# Fitting a nanobody to the helices of Mini-ribonuclease 3

Let's begin with the surface our nanobody covers. It is a helical patch on Mini-ribonuclease 3 from an unclassified Lachnospiraceae bacterium, where a row of glutamates runs among hydrophobic and basic side chains.

Here is the target: MEESRLRTYSPQTLAFLGDAVYSMHIRDYVVRTANCAAHKLHSKTIRYVSAKAQAQAIDAMREQLTEEEEDIFRRGMNTKTANSAKNASLEDYHKATGFEALVGWLHLKGEDERIVELVEKAIEINGKI

And here is the starting nanobody: QVQLVESGGGLVQAGGSLRLACIASGRIPSSMKMAWFRQAPGKEREFVAAIRLLLGIIYYGESVKGRFTISRDNAKNTVYLQMNRLKPEDTAVYFCAATSKLYRYISREDNFEFWGQGTQVTVSS

The predicted pose of the binder on its target:
């Protein structure tokens, strides 16, 4: 996708796409490592795709993001629709939105190897929990 | 913290085969990537093959695709390079390398944190 067109997407739009892209990679991993009943596959997937799991993953890798990647993550994390109620789950939600915006942005750029890199690190981080 | 030891190098006739091994020891994260690079005299290091230990995704350099196979033994933290149909051009020191850091392209040598001492492969005509 052309750079100028890519800049027209909101962080929410990028996160919408990144949610699907990230989930696809996680489901691919889960299926390859476990062949079990569908409800168990869903349980295993939630371990990696929950807002808490994504927040933990991005916290662990954030210093290794490029400046451009950090900017996209920060834009996604800084939503203006959050209400005044703040708690740990709300912070996790913002970080997860930022992480998904980053993944969606990388996907539209065609940076498939970079996405695999982030997914691999996220699986490692969430697997220790 | 990660130590890499290569073995399996030697002298072989053109058309022959060799199997290199790289044993990783120390604290090995599940997201470790392991790779083979090679360097012929007077040449820059060239990417040969890599494997992502967690995802099992494999990458090959264009000059070795179809002839070389990278594989692993999960039980022993060992990565193998099976080299078939060897050519004199394959003569080089072969290095095992590893990293757990985030990088954009797996084939770039500057992404790799840990390196073995290298093992000589010589292919005679």

Every structure we discuss is a model, and computation alone decides whether a swap strengthens, weakens or maintains binding. Numbering runs sequentially along each chain, without an antibody scheme.

At the outset, the binder's CDR1 loop meets target Glu124, CDR2 lies over Glu113 through Ile123, and CDR3 reaches toward Gln64 and Arg114. Each trial modifies the best design so far, which we'll call the working design. Swapped residues always belong to the binder, and the partners they touch belong to the target.

## 1. Y103L

We start in CDR3 with Y103L, where the tyrosine's backbone hydrogen-bonds to Arg114. The swap is predicted to be beneficial, and we keep it. Leucine preserves that bond, adds a backbone bond to Glu117 and rests against that glutamate. The smaller side chain probably lets the loop settle more snugly.

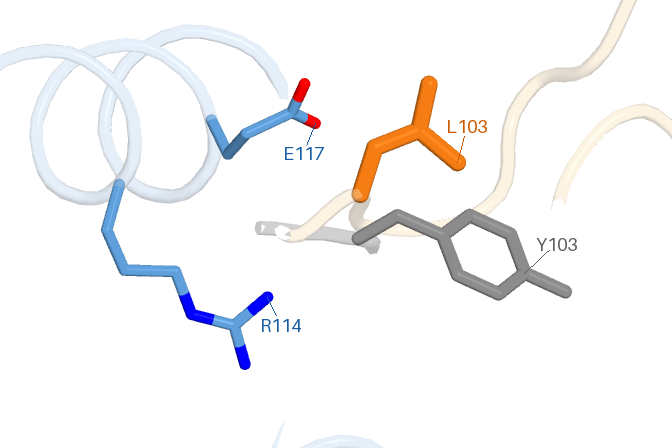
Y103L beside target Arg114 and Glu117, with the old side chain gray, the new one orange and target residues blue. Here and below, any dashes link polar atoms that lie close in one sampled model; the discussion ignores those that don't recur across predictions.

## 2. S31N

Next comes S31N in CDR1. The serine lies against Glu120 and Glu124, bonding to the latter through both backbone and side chain. Predicted affinity is far lower. Asparagine retains a hydrogen bond to Glu124, but the backbone bonds from binder positions 30 and 31 disappear. The larger residue may push the loop away.

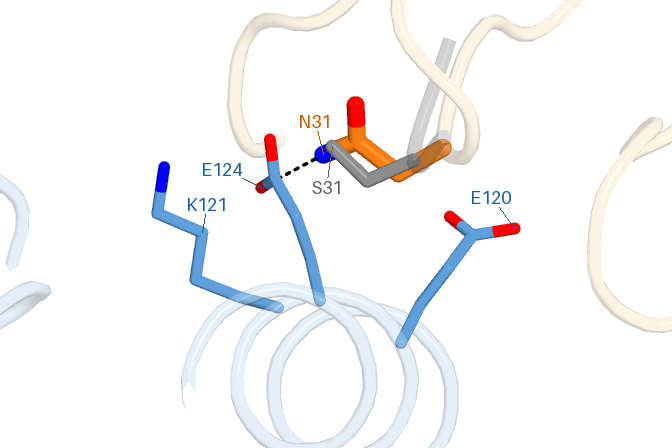
S31N with target Glu120, Lys121 and Glu124.

## 3. L55N

L55N replaces a CDR2 leucine that leans on Glu120. This is computed to be strongly unfavorable. Asparagine hydrogen-bonds to Glu120, while binder Lys33 loses its salt bridge there. Even a glutamate has a nonpolar stem, and covering it may be worth more than an exposed hydrogen bond.

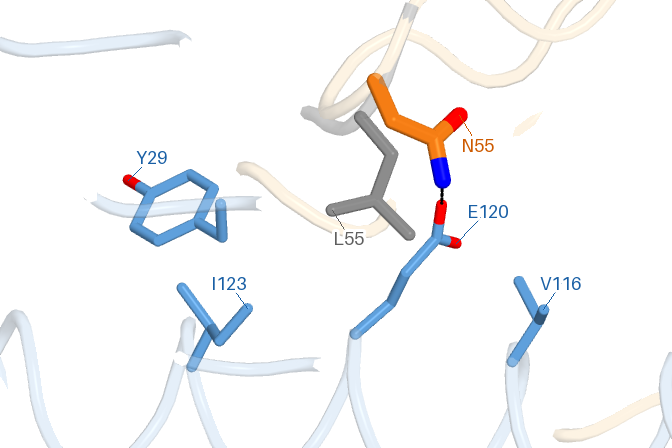
L55N among target Tyr29, Val116, Glu120 and Ile123.

## 4. P29D, L102A and L103T

Now we combine P29D, L102A and L103T. Pro29 grazes Glu124, Leu102 nestles among Met61, Gln64, Glu117 and Lys121, and Leu103 holds Arg114 and Glu117. The variant ranks worse.

Aspartate pairs with Lys128, but alanine reaches only Glu117, and threonine keeps only the backbone bond to Glu117. CDR1's backbone bonds to Glu124 also go. Lost packing is a plausible cause, though we cannot separate the swaps.

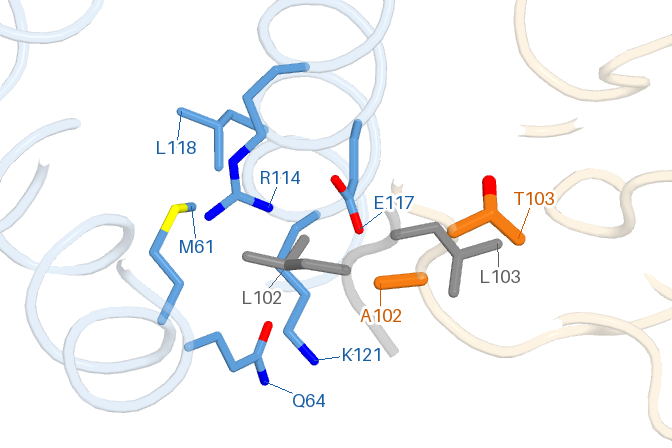
L102A and L103T with target Met61, Gln64, Arg114, Glu117, Leu118 and Lys121.

## 5. P29S, S31D and L103P

Take P29S, S31D and L103P together. Pro29 skims Glu124, Ser31 bonds to it, and Leu103 bonds to Arg114 and Glu117. The set is predicted to be highly deleterious.

Ser29 makes little contact. Asp31 gains a salt bridge to Lys121 but brings negative charge beside Glu124, losing the hydrogen bonds there. Pro103, which has no amide hydrogen, still touches Glu117 but forms neither backbone bond. Either loss could contribute.

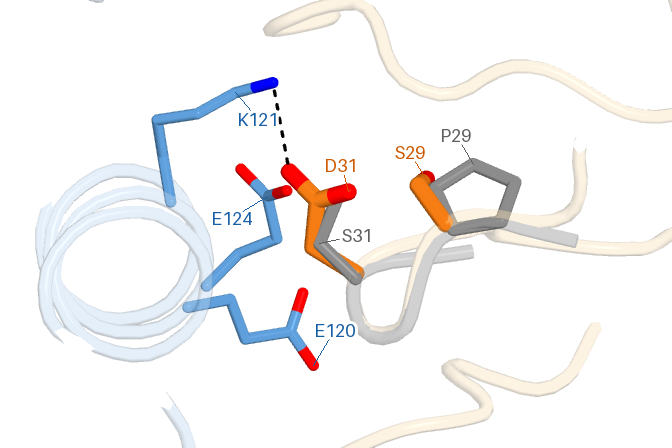
S31D and P29S near target Glu120, Lys121 and Glu124.

## 6. P29K

What about P29K alone, given that the proline only brushes Glu124? It is predicted to be neutral, so the working design stays. Lysine lies against Glu124 but also approaches the positive Lys121, and these effects may cancel.

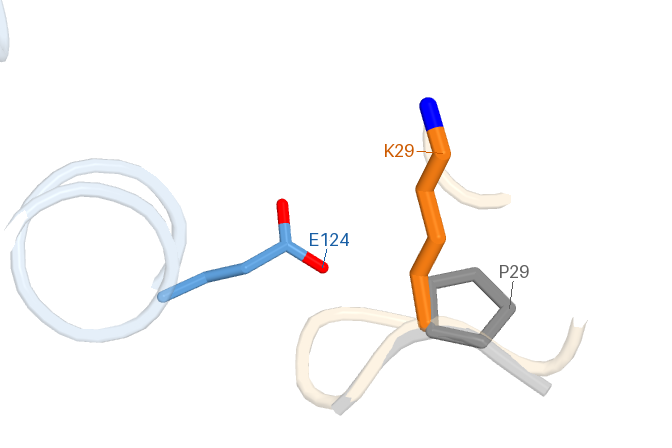
P29K next to target Glu124.

## 7. Y105K

Y105K changes a CDR3 tyrosine with no lasting target contact. Predicted affinity is higher, and the swap joins the working design. The lysine only just reaches Glu113, while binder Lys33 gains packing against Glu117. Positive charge may suit this acidic surface, but the direct contacts explain little.

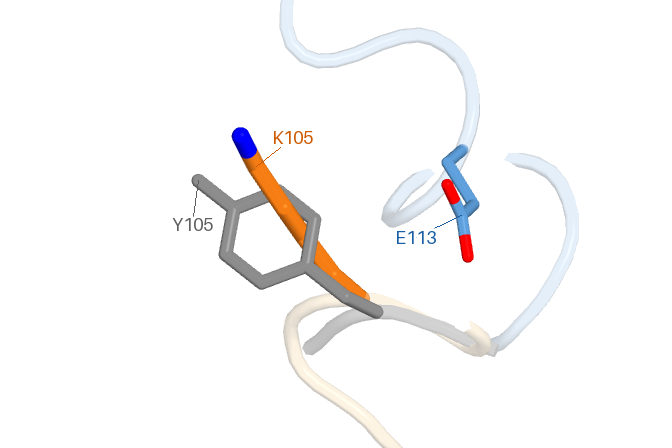
Y105K near target Glu113.

## 8. P29Y, T99N and F112Y

Here we try P29Y, T99N and F112Y. The proline grazes Glu124, and neither CDR3 residue touches the target consistently. The combination is computed to be favorable, and all three swaps carry forward.

Binder Tyr29 now rests against Glu124, Asn99 brushes Glu117, and Tyr112 has no stable contact. The added packing could help, but some contacts elsewhere are lost, and no single swap can take the credit.

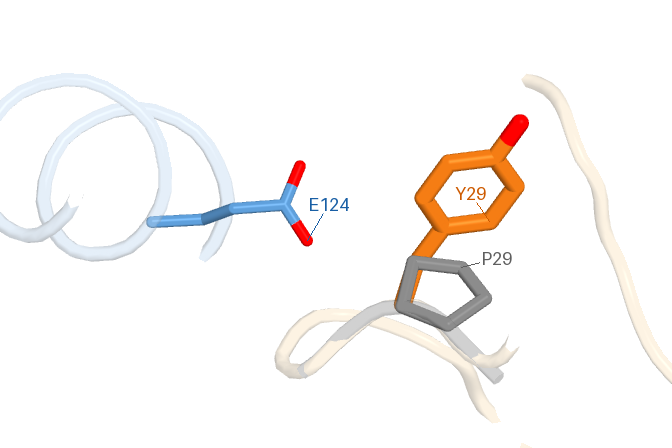
P29Y beside target Glu124.

## 9. L54I

L54I rearranges a CDR2 side chain that sits against the target's Tyr29, Glu120 and Ile123. It ranks worse. Isoleucine keeps those partners, reaches Glu124 and adds a backbone bond to Glu120. However, binder Lys33 loses its salt bridge to Glu120, and binder Ser31 its packing there. Branching close to the backbone may disturb the neighbors' fit.

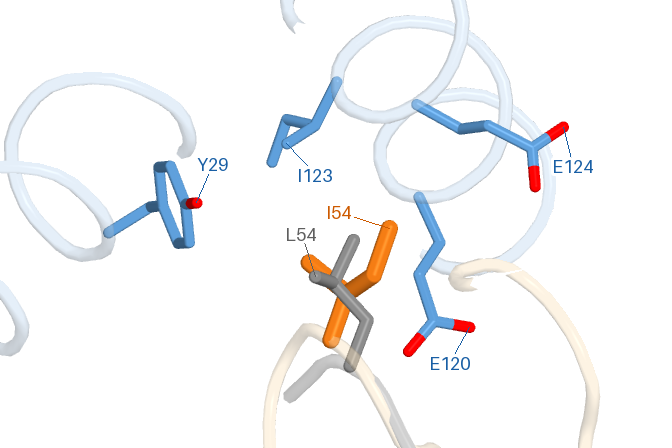
L54I with target Tyr29, Glu120, Ile123 and Glu124.

## 10. L103Y

With L103Y we restore the original tyrosine, replacing a leucine that bonds to Arg114 and Glu117 and lies against the latter. This is predicted to be severely damaging. Both backbone bonds survive, but the packing against Glu117 goes, and gains elsewhere do not compensate. Together with trial 1, this suggests that leucine's side-chain fit matters in itself.

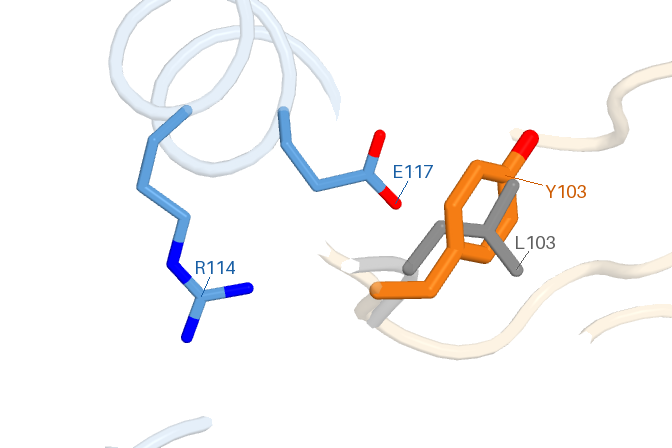
L103Y beside target Arg114 and Glu117.

## 11. S31D, K33R and R52E

Consider S31D, K33R and R52E. Ser31 bonds to Glu124, while Lys33 and CDR2's Arg52 each form salt bridges with Glu117 and Glu120. The variant ranks far worse. Its position on the target is too uncertain for us to read contacts. New acids facing glutamates would be expected to repel, though we cannot apportion the blame.

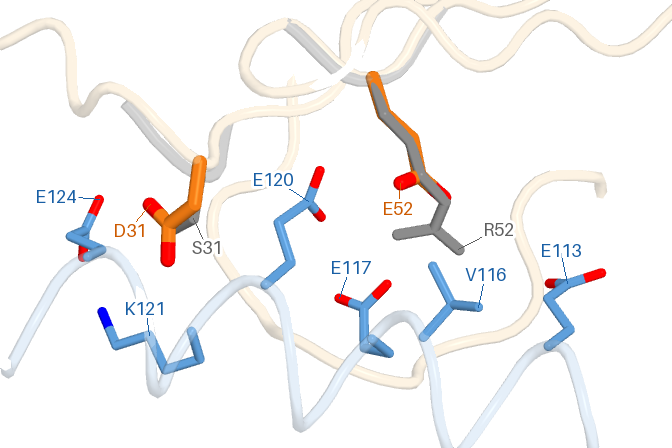
R52E and S31D, overlaid on the working design's pose, with target Glu113, Val116, Glu117, Glu120, Lys121 and Glu124.

## 12. R52H

R52H alters only the arginine, which touches Val116 and bridges Glu117 and Glu120. Predicted affinity is much lower, and no reliable binding arrangement emerges. Histidine is shorter and mostly uncharged at neutral pH, so it probably cannot span those carboxylates as arginine does.

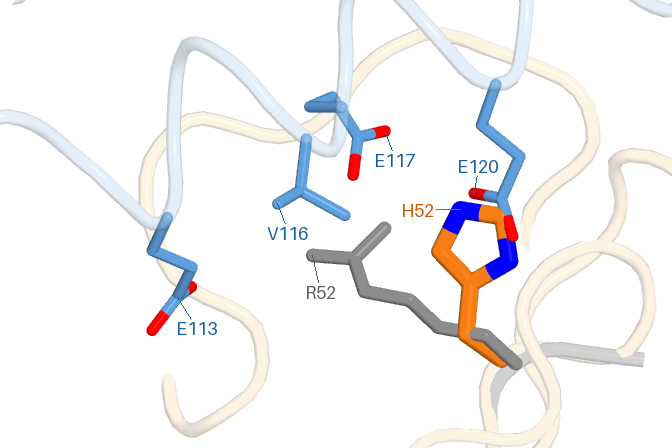
R52H, superimposed on the working design's pose, with target Glu113, Val116, Glu117 and Glu120.

## 13. Y29S, I57V and L103V

Y29S, I57V and L103V all shrink side chains. Binder Tyr29 rests against Glu124, Ile57 in CDR2 skims Val116, and Leu103 lies against Glu117. The result is computed to be very unfavorable.

Ser29 trades packing for a hydrogen bond to Glu124, and Val57 remains peripheral. Val103 keeps its backbone bonds but loses the packing against Glu117, echoing trial 10. Binder Lys33 also loses its bridge to Glu120, so several causes are possible.

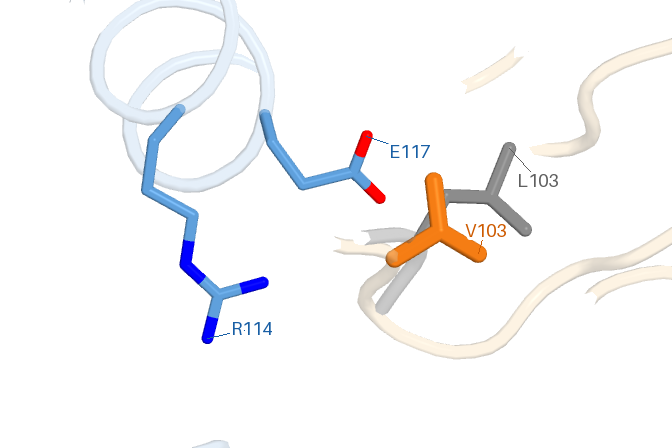
L103V with target Arg114 and Glu117.

## 14. S30A, R52S and L102G

S30A, R52S and L102G span all three loops. Ser30 hydrogen-bonds to Glu124, Arg52 pairs with Glu117 and Glu120, and Leu102 contacts Gln64, Glu117 and Lys121. These swaps are predicted to be strongly deleterious, and the binder's placement becomes uncertain. Given trial 12, losing the arginine might suffice, though removing a hydroxyl and the leucine's bulk could add to the cost.

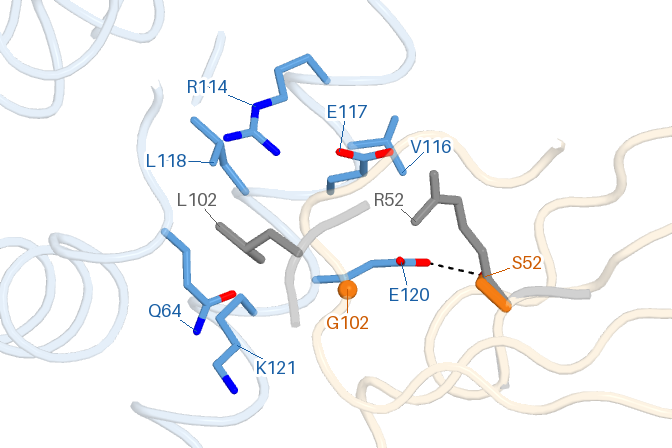
L102G and R52S with target Gln64, Arg114, Val116, Glu117, Leu118, Glu120 and Lys121.

## 15. Y29R

Y29R replaces the binder tyrosine lying against Glu124. It is predicted to be tolerated, with no clear gain, so we keep tyrosine. Arginine retains the packing and adds a salt bridge to Glu124, but it nears Lys121, and binder Ser30 loses a hydrogen bond to Glu124. As with lysine earlier, gains and losses seem to balance.

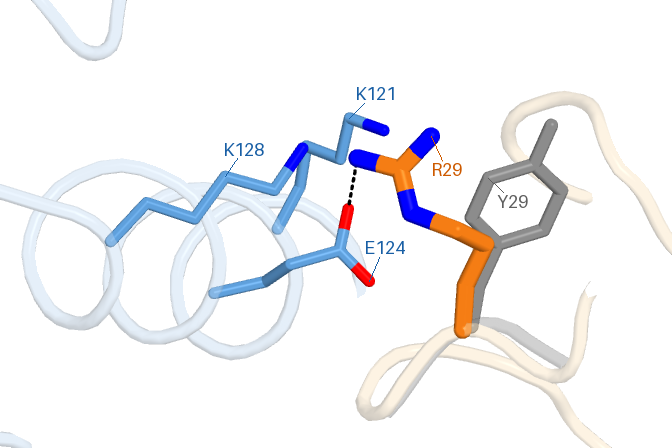
Y29R near target Lys121, Glu124 and Lys128.

## 16. S31T, K101P and L103P

We turn to S31T, K101P and L103P. Ser31 bonds to Glu124, Lys101 in CDR3 leans on Gln64, and Leu103 bonds to Arg114 and Glu117. The variant ranks far worse, with no dependable model of the complex. Threonine may crowd CDR1, and the prolines may distort CDR3, but their separate effects are unknown.

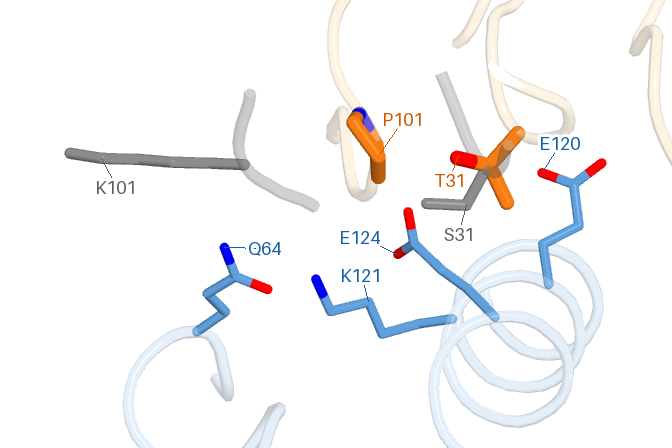
S31T and K101P with target Gln64, Glu120, Lys121 and Glu124.

## What this target wants

The best design is the one from trial 8, carrying P29Y, T99N, Y103L, Y105K and F112Y. It ranks far better than the start, and its interface is modelled with confidence.

Its sequence is: QVQLVESGGGLVQAGGSLRLACIASGRIYSSMKMAWFRQAPGKEREFVAAIRLLLGIIYYGESVKGRFTISRDNAKNTVYLQMNRLKPEDTAVYFCAANSKLLRKISREDNYEFWGQGTQVTVSS

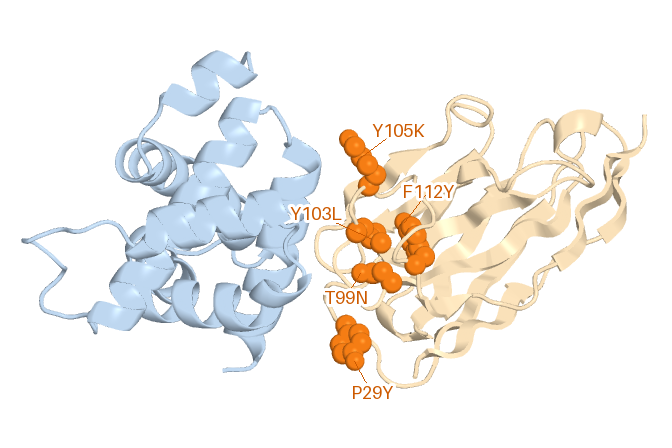
The final complex, with the target pale blue, the binder pale orange and side chains that differ from the start as orange spheres.

So what do the predictions favor? They favor long, positive side chains, binder Arg52 and Lys33, facing target Glu117 and Glu120, with the clearest evidence for the arginine. They favor a small serine at binder position 31, which, with Ser30, holds target Glu124 through backbone and side-chain hydrogen bonds.

They also favor leucines around these polar contacts. Binder Leu54 and Leu55 cover target Tyr29 and Glu120, and Leu103 fits against Glu117. Leu102 fills the space by target Gln64 and Lys121, although it is only ever swapped in combination. At the margins, lysine is preferred to tyrosine at binder position 105, and position 29 accepts tyrosine or arginine.

The predictions argue against removing binder Arg52, enlarging Ser31, or substituting Leu54, Leu55 or Leu103 with the residues tried here. Combined swaps also caution against acids facing the glutamates and prolines in the contacting stretch of CDR3. On this surface, a new hydrogen bond or salt bridge is not expected to help if it costs the fit already in place.